User: I'm studying a nanobody modelled on the CoA-binding domain-containing protein from Lentisphaera. Both chains are numbered sequentially from their first residue.

Target sequence: MKTTLIIGATPRPSSYANKAMLELEEHGHKTLLYNPLGRAIDDRKIHTEIAQISEPVDTITLYVRPARLQPIVEELIALKPKRIIFNPGTEDADIMQSFKDSEIEALEACTLVMLRTGQY

Starting nanobody: QVQLQESGGGLVQPGGSLRLSCAASGRISSNAVFSWFRQAPGKEREFVATAYRSSGTTFYADSVQGRFTVSRDNAKNTVYLQMNSLKPEDTAVYYCAIYNPPSSEELEEYWGQGTQVTVSS

Backbone model:
Amino acid sequence: MKTTLIIGATPRPSSYANKAMLELEEHGHKTLLYNPLGRAIDDRKIHTEIAQISEPVDTITLYVRPARLQPIVEELIALKPKRIIFNPGTEDADIMQSFKDSEIEALEACTLVMLRTGQY
Amino acid sequence: QVQLQESGGGLVQPGGSLRLSCAASGRISSNAVFSWFRQAPGKEREFVATAYRSSGTTFYADSVQGRFTVSRDNAKNTVYLQMNSLKPEDTAVYYCAIYNPPSSEELEEYWGQGTQVTVSS
């Protein structure tokens, strides 16, 4: 079980972030949901600020573009996750290096594919 | 739509080597993920290796780590599995799969027909 913080959680069922949330839970992982817009996803808790997250985070999975990620990079580093996954379209070399410099594994991968292939 | 064709299987002695190829045709996303799976008779299909088209990220099953190497030729939309130090336990039908993360919101998944690898003394 790997507690996973989803950056860019959304109620839209067709989005990869929403599909990842559901498949993570189906695979027995606890999900923590972050989106500054705070749109409701059923009865799930949505964090609108990283500071609201008080429990340990094993993995961060990203579903936002680098411009939206940049302002929260230091807060995500402070959570001290073991790894962070840059899903397609979220990659930025400088941002990834910031995580690597803090001894956080930065992966360019697809969370859904990792789950379906047993590599999560 | 994507079609996959595996090749390179055959009969080999323990300790030998084979190189499998998986050629993809059709619309291939720049973010496509190629995976190798295998299925031995009477067993469930198991993961072997993954190669990400764009990032070069790779993953290997523990049972093949250090013996198998996945590589890709993006210009030919082809992925390879170099299998060294083969063991009888590696005997299986090897399948190539592609996960074609899209321009669309659906993660498309396509499979090849498989190629037999037999490791026997």

How does the starting design sit?

Model: All three CDR loops touch the target, helped by two framework phenylalanines. In CDR1, Asn31 rests on the target's Pro88 and Val33 on its Val113. In CDR2, Tyr52 covers target Ala109 and Cys110 and hydrogen-bonds to the backbone of Cys110, while Ser55 and Thr57 hydrogen-bond to the backbone of target Glu108. In CDR3, Tyr99 lies on target Val113 and Thr117, Glu105 reaches the loop around target Ser14, and Leu107 sits against Leu112, Val113 and Arg116 of a target helix. Framework Phe37 and Phe47 meet target Thr117. Every structure and every binding effect discussed here is computed, not measured.

User: Take Asn31Trp first. Asn31, in CDR1, touches only the target's Pro88. How should this variant be ranked against the parent?

Model: Above the parent, by prediction, so Trp31 is carried forward. It contacts target Pro88 and now Glu91 too. The likely reason is size: a broad aromatic ring covers more of this loop surface than a small polar side chain.

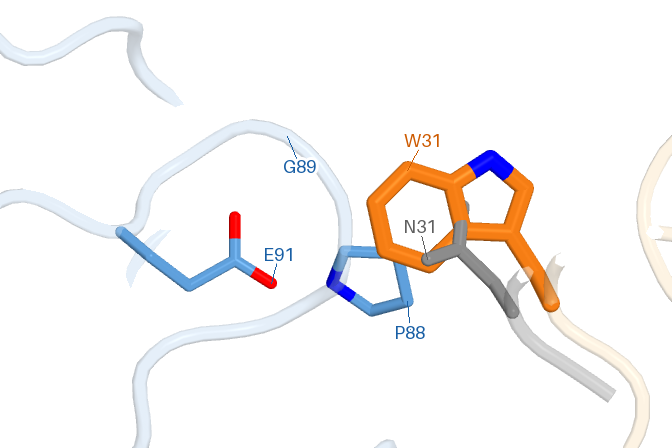
Asn31Trp in close-up, with the old side chain gray, the new one orange and target residues Pro88, Gly89 and Glu91 blue. Here and below, any dashes link polar atoms that lie close in one sampled model; a bond that most other predictions lack is treated as absent in the text.

User: On that parent, what's the verdict on Val33Ile/Pro101Leu? Val33 packs against target Val113, and Pro101, in CDR3, only grazes target Tyr16.

Model: Favourable: binding is predicted to improve, and both replacements are kept. Ile33 stays on target Val113, while Leu101 now packs against target Tyr16. Nearby, the backbones of Ser103 and Glu106 gain hydrogen bonds to Tyr16, and Glu105 gains one to Ser14. Added greasy surface probably helps, but the pair was modelled together, so neither replacement can claim the gain.

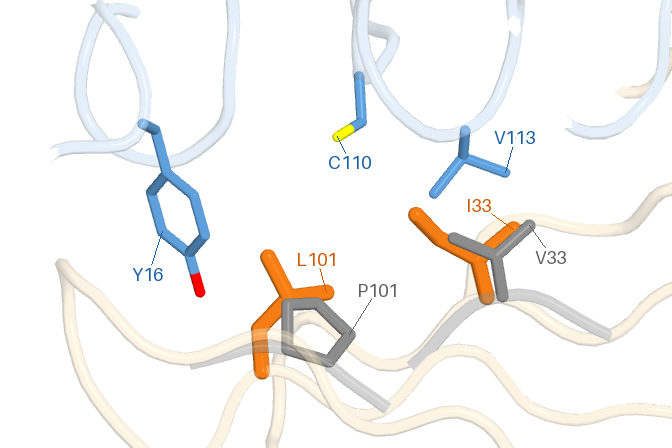
Val33Ile and Pro101Leu beside target residues Tyr16, Cys110 and Val113.

User: Next, Tyr99Ile. Tyr99 is in CDR3, lying on target Val113 and Thr117. Is this variant a tighter or a looser binder than the parent?

Model: Much looser, according to the prediction, so Tyr99 stays. Ile99 still meets target Val113 but loses Thr117. Phe37 also comes off Thr117, and the hydrogen bonds from Ser55 to the Glu108 backbone and from the Glu105 backbone to target Lys19 disappear. Isoleucine is greasy but lacks the flat ring, which probably matters here.

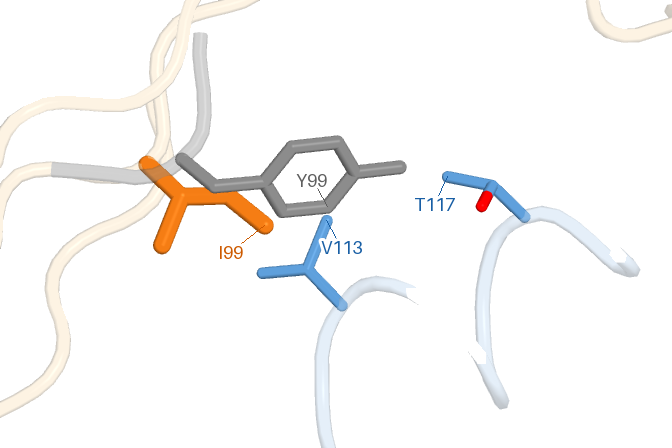
Tyr99Ile beside target residues Val113 and Thr117.

User: Would swapping the parent for Pro102Thr improve the design? Pro102, in CDR3, has no steady contact with the target at this stage.

Model: Yes, an improvement is predicted, and Thr102 is carried forward. Its backbone hydrogen-bonds to target Tyr16. Glu105 shifts from target Ser14 to Tyr16, packing there and bonding to its backbone, and Tyr99 adds contact with target Arg116. The Ser103 bond to Tyr16 is lost. Proline has no backbone N–H to offer and is rigid, so relieving that limit may be what helps.

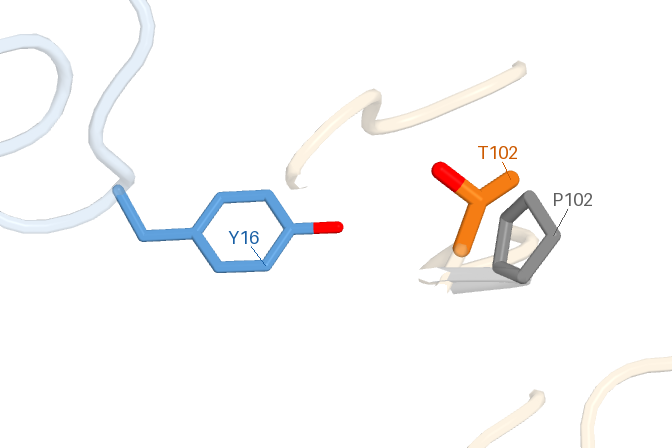
Pro102Thr beside target residue Tyr16.

User: How would Tyr99Phe/Thr102Pro rank against this parent? Tyr99 now covers target Val113, Arg116 and Thr117, and Thr102 holds its backbone bond to target Tyr16.

Model: Below the parent, in the prediction, so neither replacement is kept. Phe99 retains Val113 and Thr117 but drops Arg116. Pro102 only grazes Tyr16, and Glu105 loses its hydrogen bond to the Tyr16 backbone. The return of proline is a plausible burden, though this pair alone can't separate it from the lost tyrosine hydroxyl.

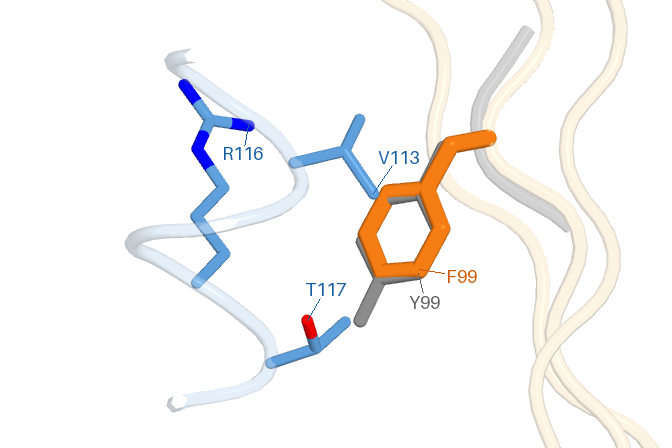
Tyr99Phe, one of the two replacements, beside target residues Val113, Arg116 and Thr117.

User: What's the verdict on Leu107Pro? Leu107, late in CDR3, packs on target Leu112, Val113 and Arg116.

Model: Unfavourable, with weaker binding predicted; the parent stands. Pro107 touches target Tyr16 and Leu112 instead, giving up Val113 and Arg116. Leu101 leaves Tyr16, and Glu105 loses its contact with Ser15 and its bond to the Tyr16 backbone. Glu106 does gain a salt bridge with target Arg116, but it also comes near the like-charged target Glu23. Proline's smaller, stiffer side chain probably fills this greasy patch less well.

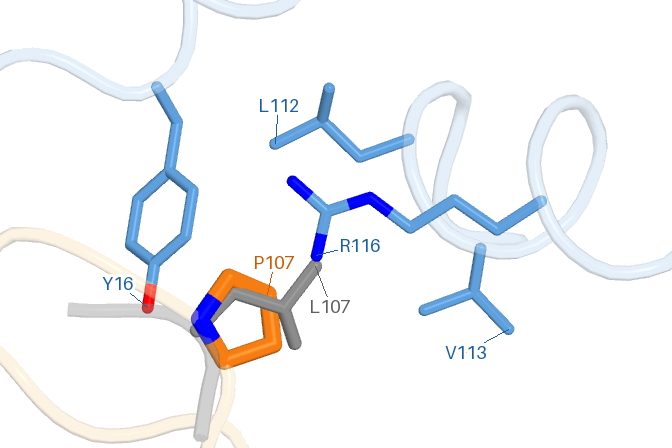
Leu107Pro beside target residues Tyr16, Leu112, Val113 and Arg116.

User: Now Thr50His. Thr50 is in CDR2 and makes only slight contact with target Thr117. Tighter or looser than the parent?

Model: Neither; predicted affinity matches the parent, which is retained. His50 packs on and hydrogen-bonds to target Thr117 and Gln119. Meanwhile Phe47 loses Thr117 and Tyr99 loses Arg116. New polar contacts seem to be paid for with old ones.

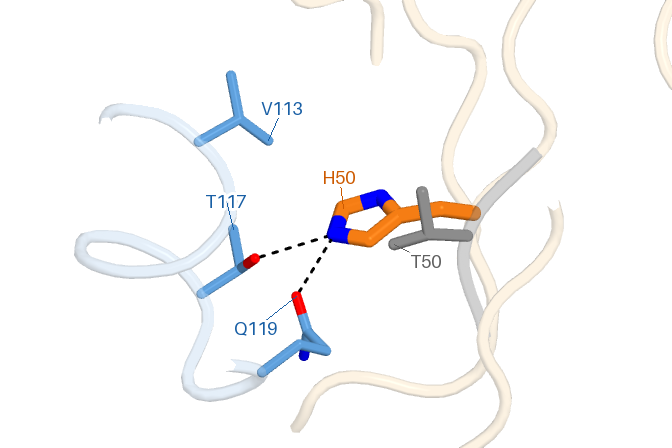
Thr50His beside target residues Val113, Thr117 and Gln119.

User: Would Ile33Arg make a better design than the parent? Ile33 packs on target Val113.

Model: No, the prediction is a severe setback, and Ile33 stays. The model can't place the variant on the target with any confidence, so there are no new contacts to read. A long, charged side chain is probably a poor match for the greasy surface of Val113.

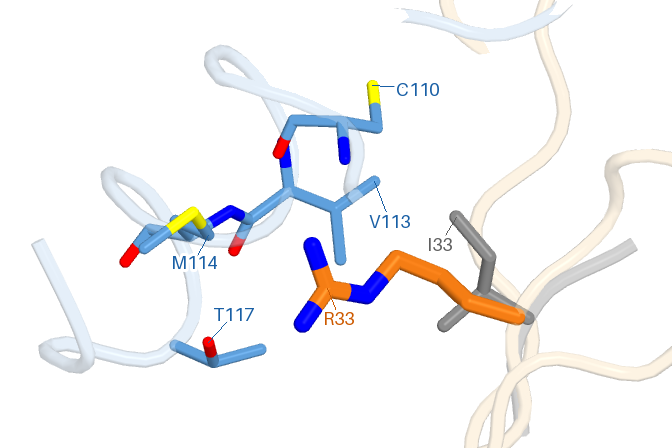
Ile33Arg laid onto the earlier design's pose, beside target residues Cys110, Val113, Met114 and Thr117.

User: How should Tyr52Gln be ranked against the parent? Tyr52, in CDR2, covers target Ala109 and Cys110 and hydrogen-bonds to the Cys110 backbone.

Model: Far below it, by prediction, so Tyr52 remains. Gln52 keeps only a hydrogen bond, now to the backbone of target Ala109. Around it, Ser55 comes off target Glu108, Thr57 loses its bond to the Glu108 backbone, and Phe59 leaves target Met114. Glutamine can still hydrogen-bond, so the missing aromatic surface is the likelier cost.

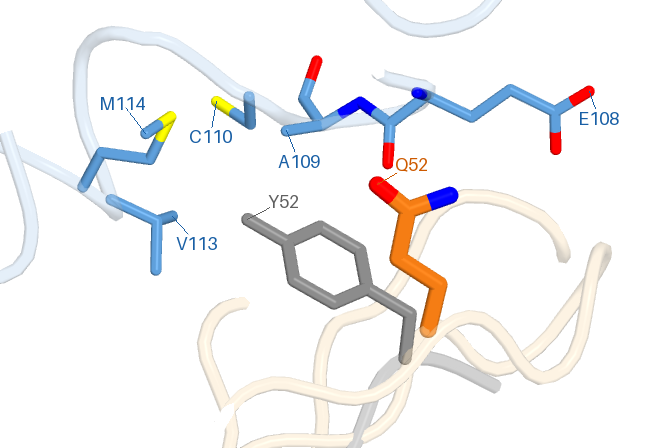
Tyr52Gln beside target residues Glu108, Ala109, Cys110, Val113 and Met114.

User: What's the verdict on Ile33Thr/Ser55Gly? Ile33 sits on target Val113, and Ser55, in CDR2, packs on target Glu108.

Model: Strongly unfavourable: much weaker binding is predicted, and neither replacement is kept. Thr33 still touches Val113, but Gly55 barely meets Glu108. Tyr52 gains Val113 yet loses its hydrogen bond to Cys110, and Phe59 and Tyr99 lose contacts with target Ala109 and Arg116. A new salt bridge from Arg53 to target Glu91 doesn't make up for this. Both new side chains offer less greasy or contact surface, but their shares can't be separated.

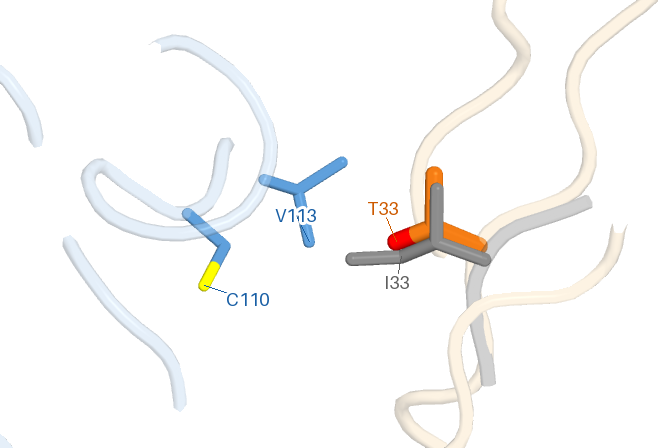
Ile33Thr, one of the two replacements, beside target residues Cys110 and Val113.

User: Is Glu105Ile tighter or looser than the parent? In CDR3, Glu105 forms a salt bridge with target Arg12, packs on Ser15 and Tyr16, and hydrogen-bonds to the Tyr16 backbone; its own backbone bonds to target Lys19.

Model: Looser, the prediction says, so Glu105 stays. Ile105 packs on target Ser14 and keeps the backbone bond to Lys19, but the salt bridge and the side-chain hydrogen bond are gone. Isoleucine has no charge to pair with Arg12, which likely explains much of the loss.

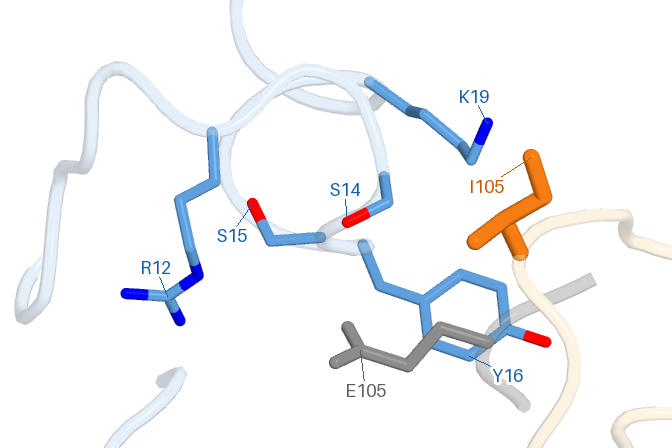
Glu105Ile beside target residues Arg12, Ser14, Ser15, Tyr16 and Lys19.

User: Would Ile33Val/Tyr99Phe improve on the parent? Ile33 packs on target Val113; Tyr99 covers Val113, Arg116 and Thr117.

Model: No, it's predicted to be a lateral change, and the parent is kept. Val33 still packs on Val113, and Phe99 holds Val113 and Thr117 while losing Arg116. Both replacements preserve the greasy or aromatic character of their positions, which probably suffices. This also makes Pro102 the likelier culprit in the earlier Tyr99Phe/Thr102Pro variant.

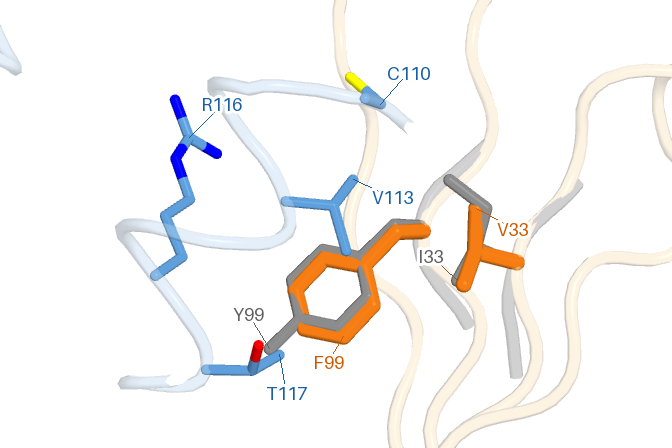
Ile33Val and Tyr99Phe beside target residues Cys110, Val113, Arg116 and Thr117.

User: How does Glu106Val rank? Glu106, in CDR3, meets target Tyr16 through a backbone hydrogen bond.

Model: Level with the parent, by prediction, so the parent carries on unchanged. Val106 makes the same backbone bond. Since the side chain isn't the part in contact, losing its charge appears to matter little.

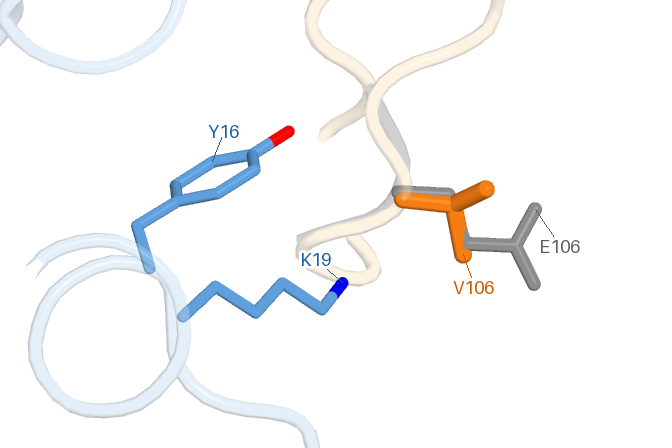
Glu106Val beside target residues Tyr16 and Lys19.

User: What's the verdict on Thr50Pro? Thr50 still only brushes target Thr117.

Model: Clearly unfavourable, with much weaker binding predicted; Thr50 stays. Pro50 has no steady contact itself, but Tyr52 loses its bond to the Cys110 backbone, Ser55 its packing on Glu108, and Thr57 its bond to the Glu108 backbone. Proline's rigidity may disturb the rest of CDR2.

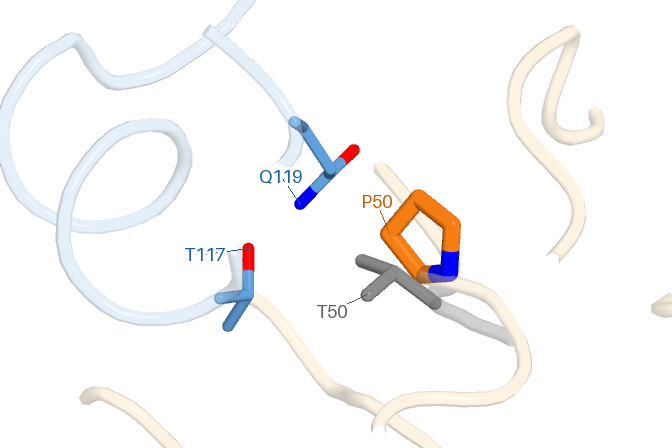
Thr50Pro beside target residues Thr117 and Gln119.

User: And Tyr52Val/Tyr99Glu: tighter or looser? Tyr52 holds target Ala109 and Cys110, and Tyr99 holds Val113, Arg116 and Thr117.

Model: Much looser, in the prediction, and both tyrosines remain. No reliable placement on the target emerges, so new contacts can't be described. Two aromatic anchors vanish at once, which probably hurts, but the damage can't be divided between them.

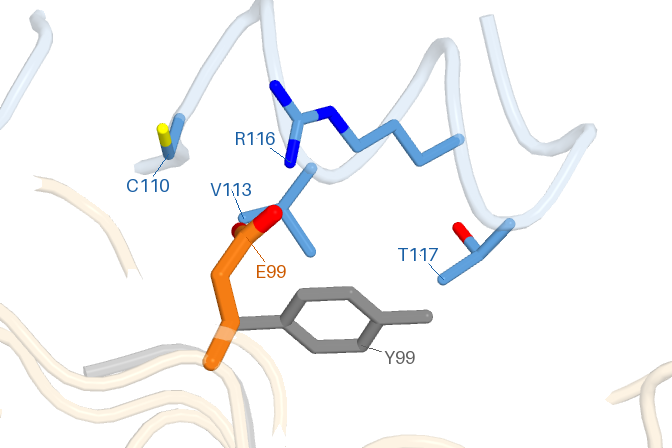
Tyr99Glu, one of the two replacements, laid onto the earlier design's pose beside target residues Cys110, Val113, Arg116 and Thr117.

User: Would Ser35Arg improve the design? Ser35, in CDR1, makes slight contact with target Thr117.

Model: No, a setback is predicted, so Ser35 stays. Arg35 only skims target Val113 and Thr117. Phe37 loses Thr117, and Tyr99 loses both Thr117 and Arg116, while Leu107 gains Tyr16. A bulky charged side chain probably crowds out the aromatic contacts here.

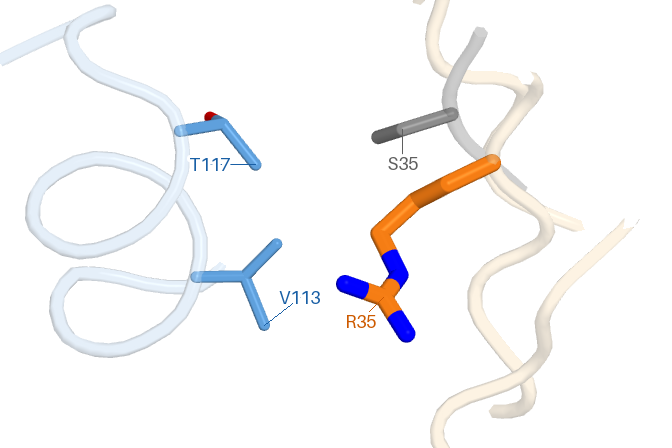
Ser35Arg beside target residues Val113 and Thr117.

User: How should Trp31Asn/Thr102Pro be ranked against the parent? Trp31 now covers target Pro88 and Gly89, and the Thr102 backbone bonds to Tyr16.

Model: Far below, by prediction, so the parent keeps both residues. Asn31 and Pro102 barely reach Pro88 and Tyr16. Tyr99 also loses Arg116, and Glu105 its bond to the Tyr16 backbone. Losing the broad ring and restoring proline likely both cost something, in proportions this variant doesn't reveal.

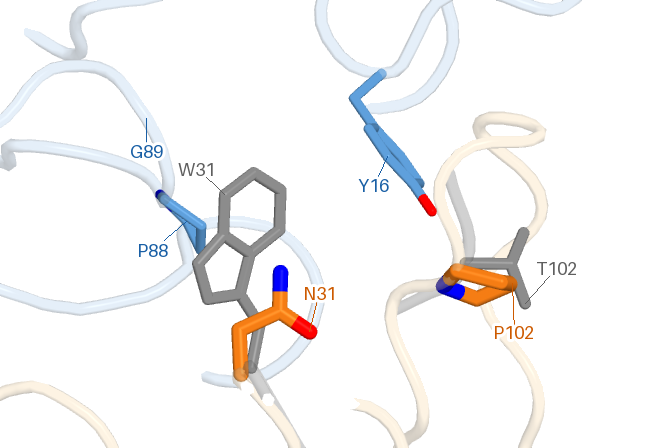
Trp31Asn and Thr102Pro beside target residues Tyr16, Pro88 and Gly89.

User: Which design is best overall, then?

Model: The parent carrying Asn31Trp, Val33Ile, Pro101Leu and Pro102Thr, which is predicted to bind far better than the starting design. Whether it really binds is unknown.

Best design: QVQLQESGGGLVQPGGSLRLSCAASGRISSWAIFSWFRQAPGKEREFVATAYRSSGTTFYADSVQGRFTVSRDNAKNTVYLQMNSLKPEDTAVYYCAIYNLTSSEELEEYWGQGTQVTVSS

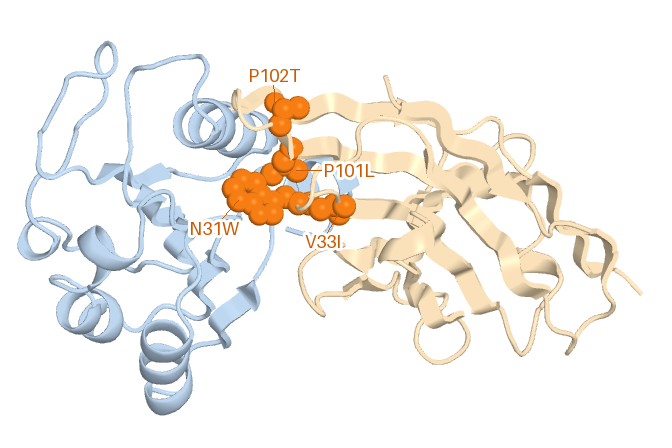
The whole complex, with the target pale blue, the binder pale orange and the side chains that differ from the start shown as orange spheres.

User: So what does this target want from a binder?

Model: The predictions favor a greasy, aromatic centre with a polar rim. Position 52 wants tyrosine against target Ala109 and Cys110; glutamine alone is costly there. Position 99 wants an aromatic ring over Val113 and Thr117: isoleucine fails, while phenylalanine looks tolerable, though it was only modelled in pairs. Position 33 suits valine or isoleucine on Val113, and arginine should be avoided; threonine is doubtful, having been modelled only with Ser55Gly. Leucine at 107 is favored over proline.

At the rim, tryptophan at 31 suits the Pro88 loop, and glutamate at 105 suits Arg12 and the Tyr16 backbone. Position 102 favors threonine over proline, while leucine at 101 is promising but never isolated. Position 106 tolerates valine as well as glutamate, since its backbone makes the contact. Position 50 accepts threonine or histidine but not proline, and position 35 favors small serine over arginine. Above all, avoid placing charge against Val113 or stiffening the loops with proline at the positions modelled here.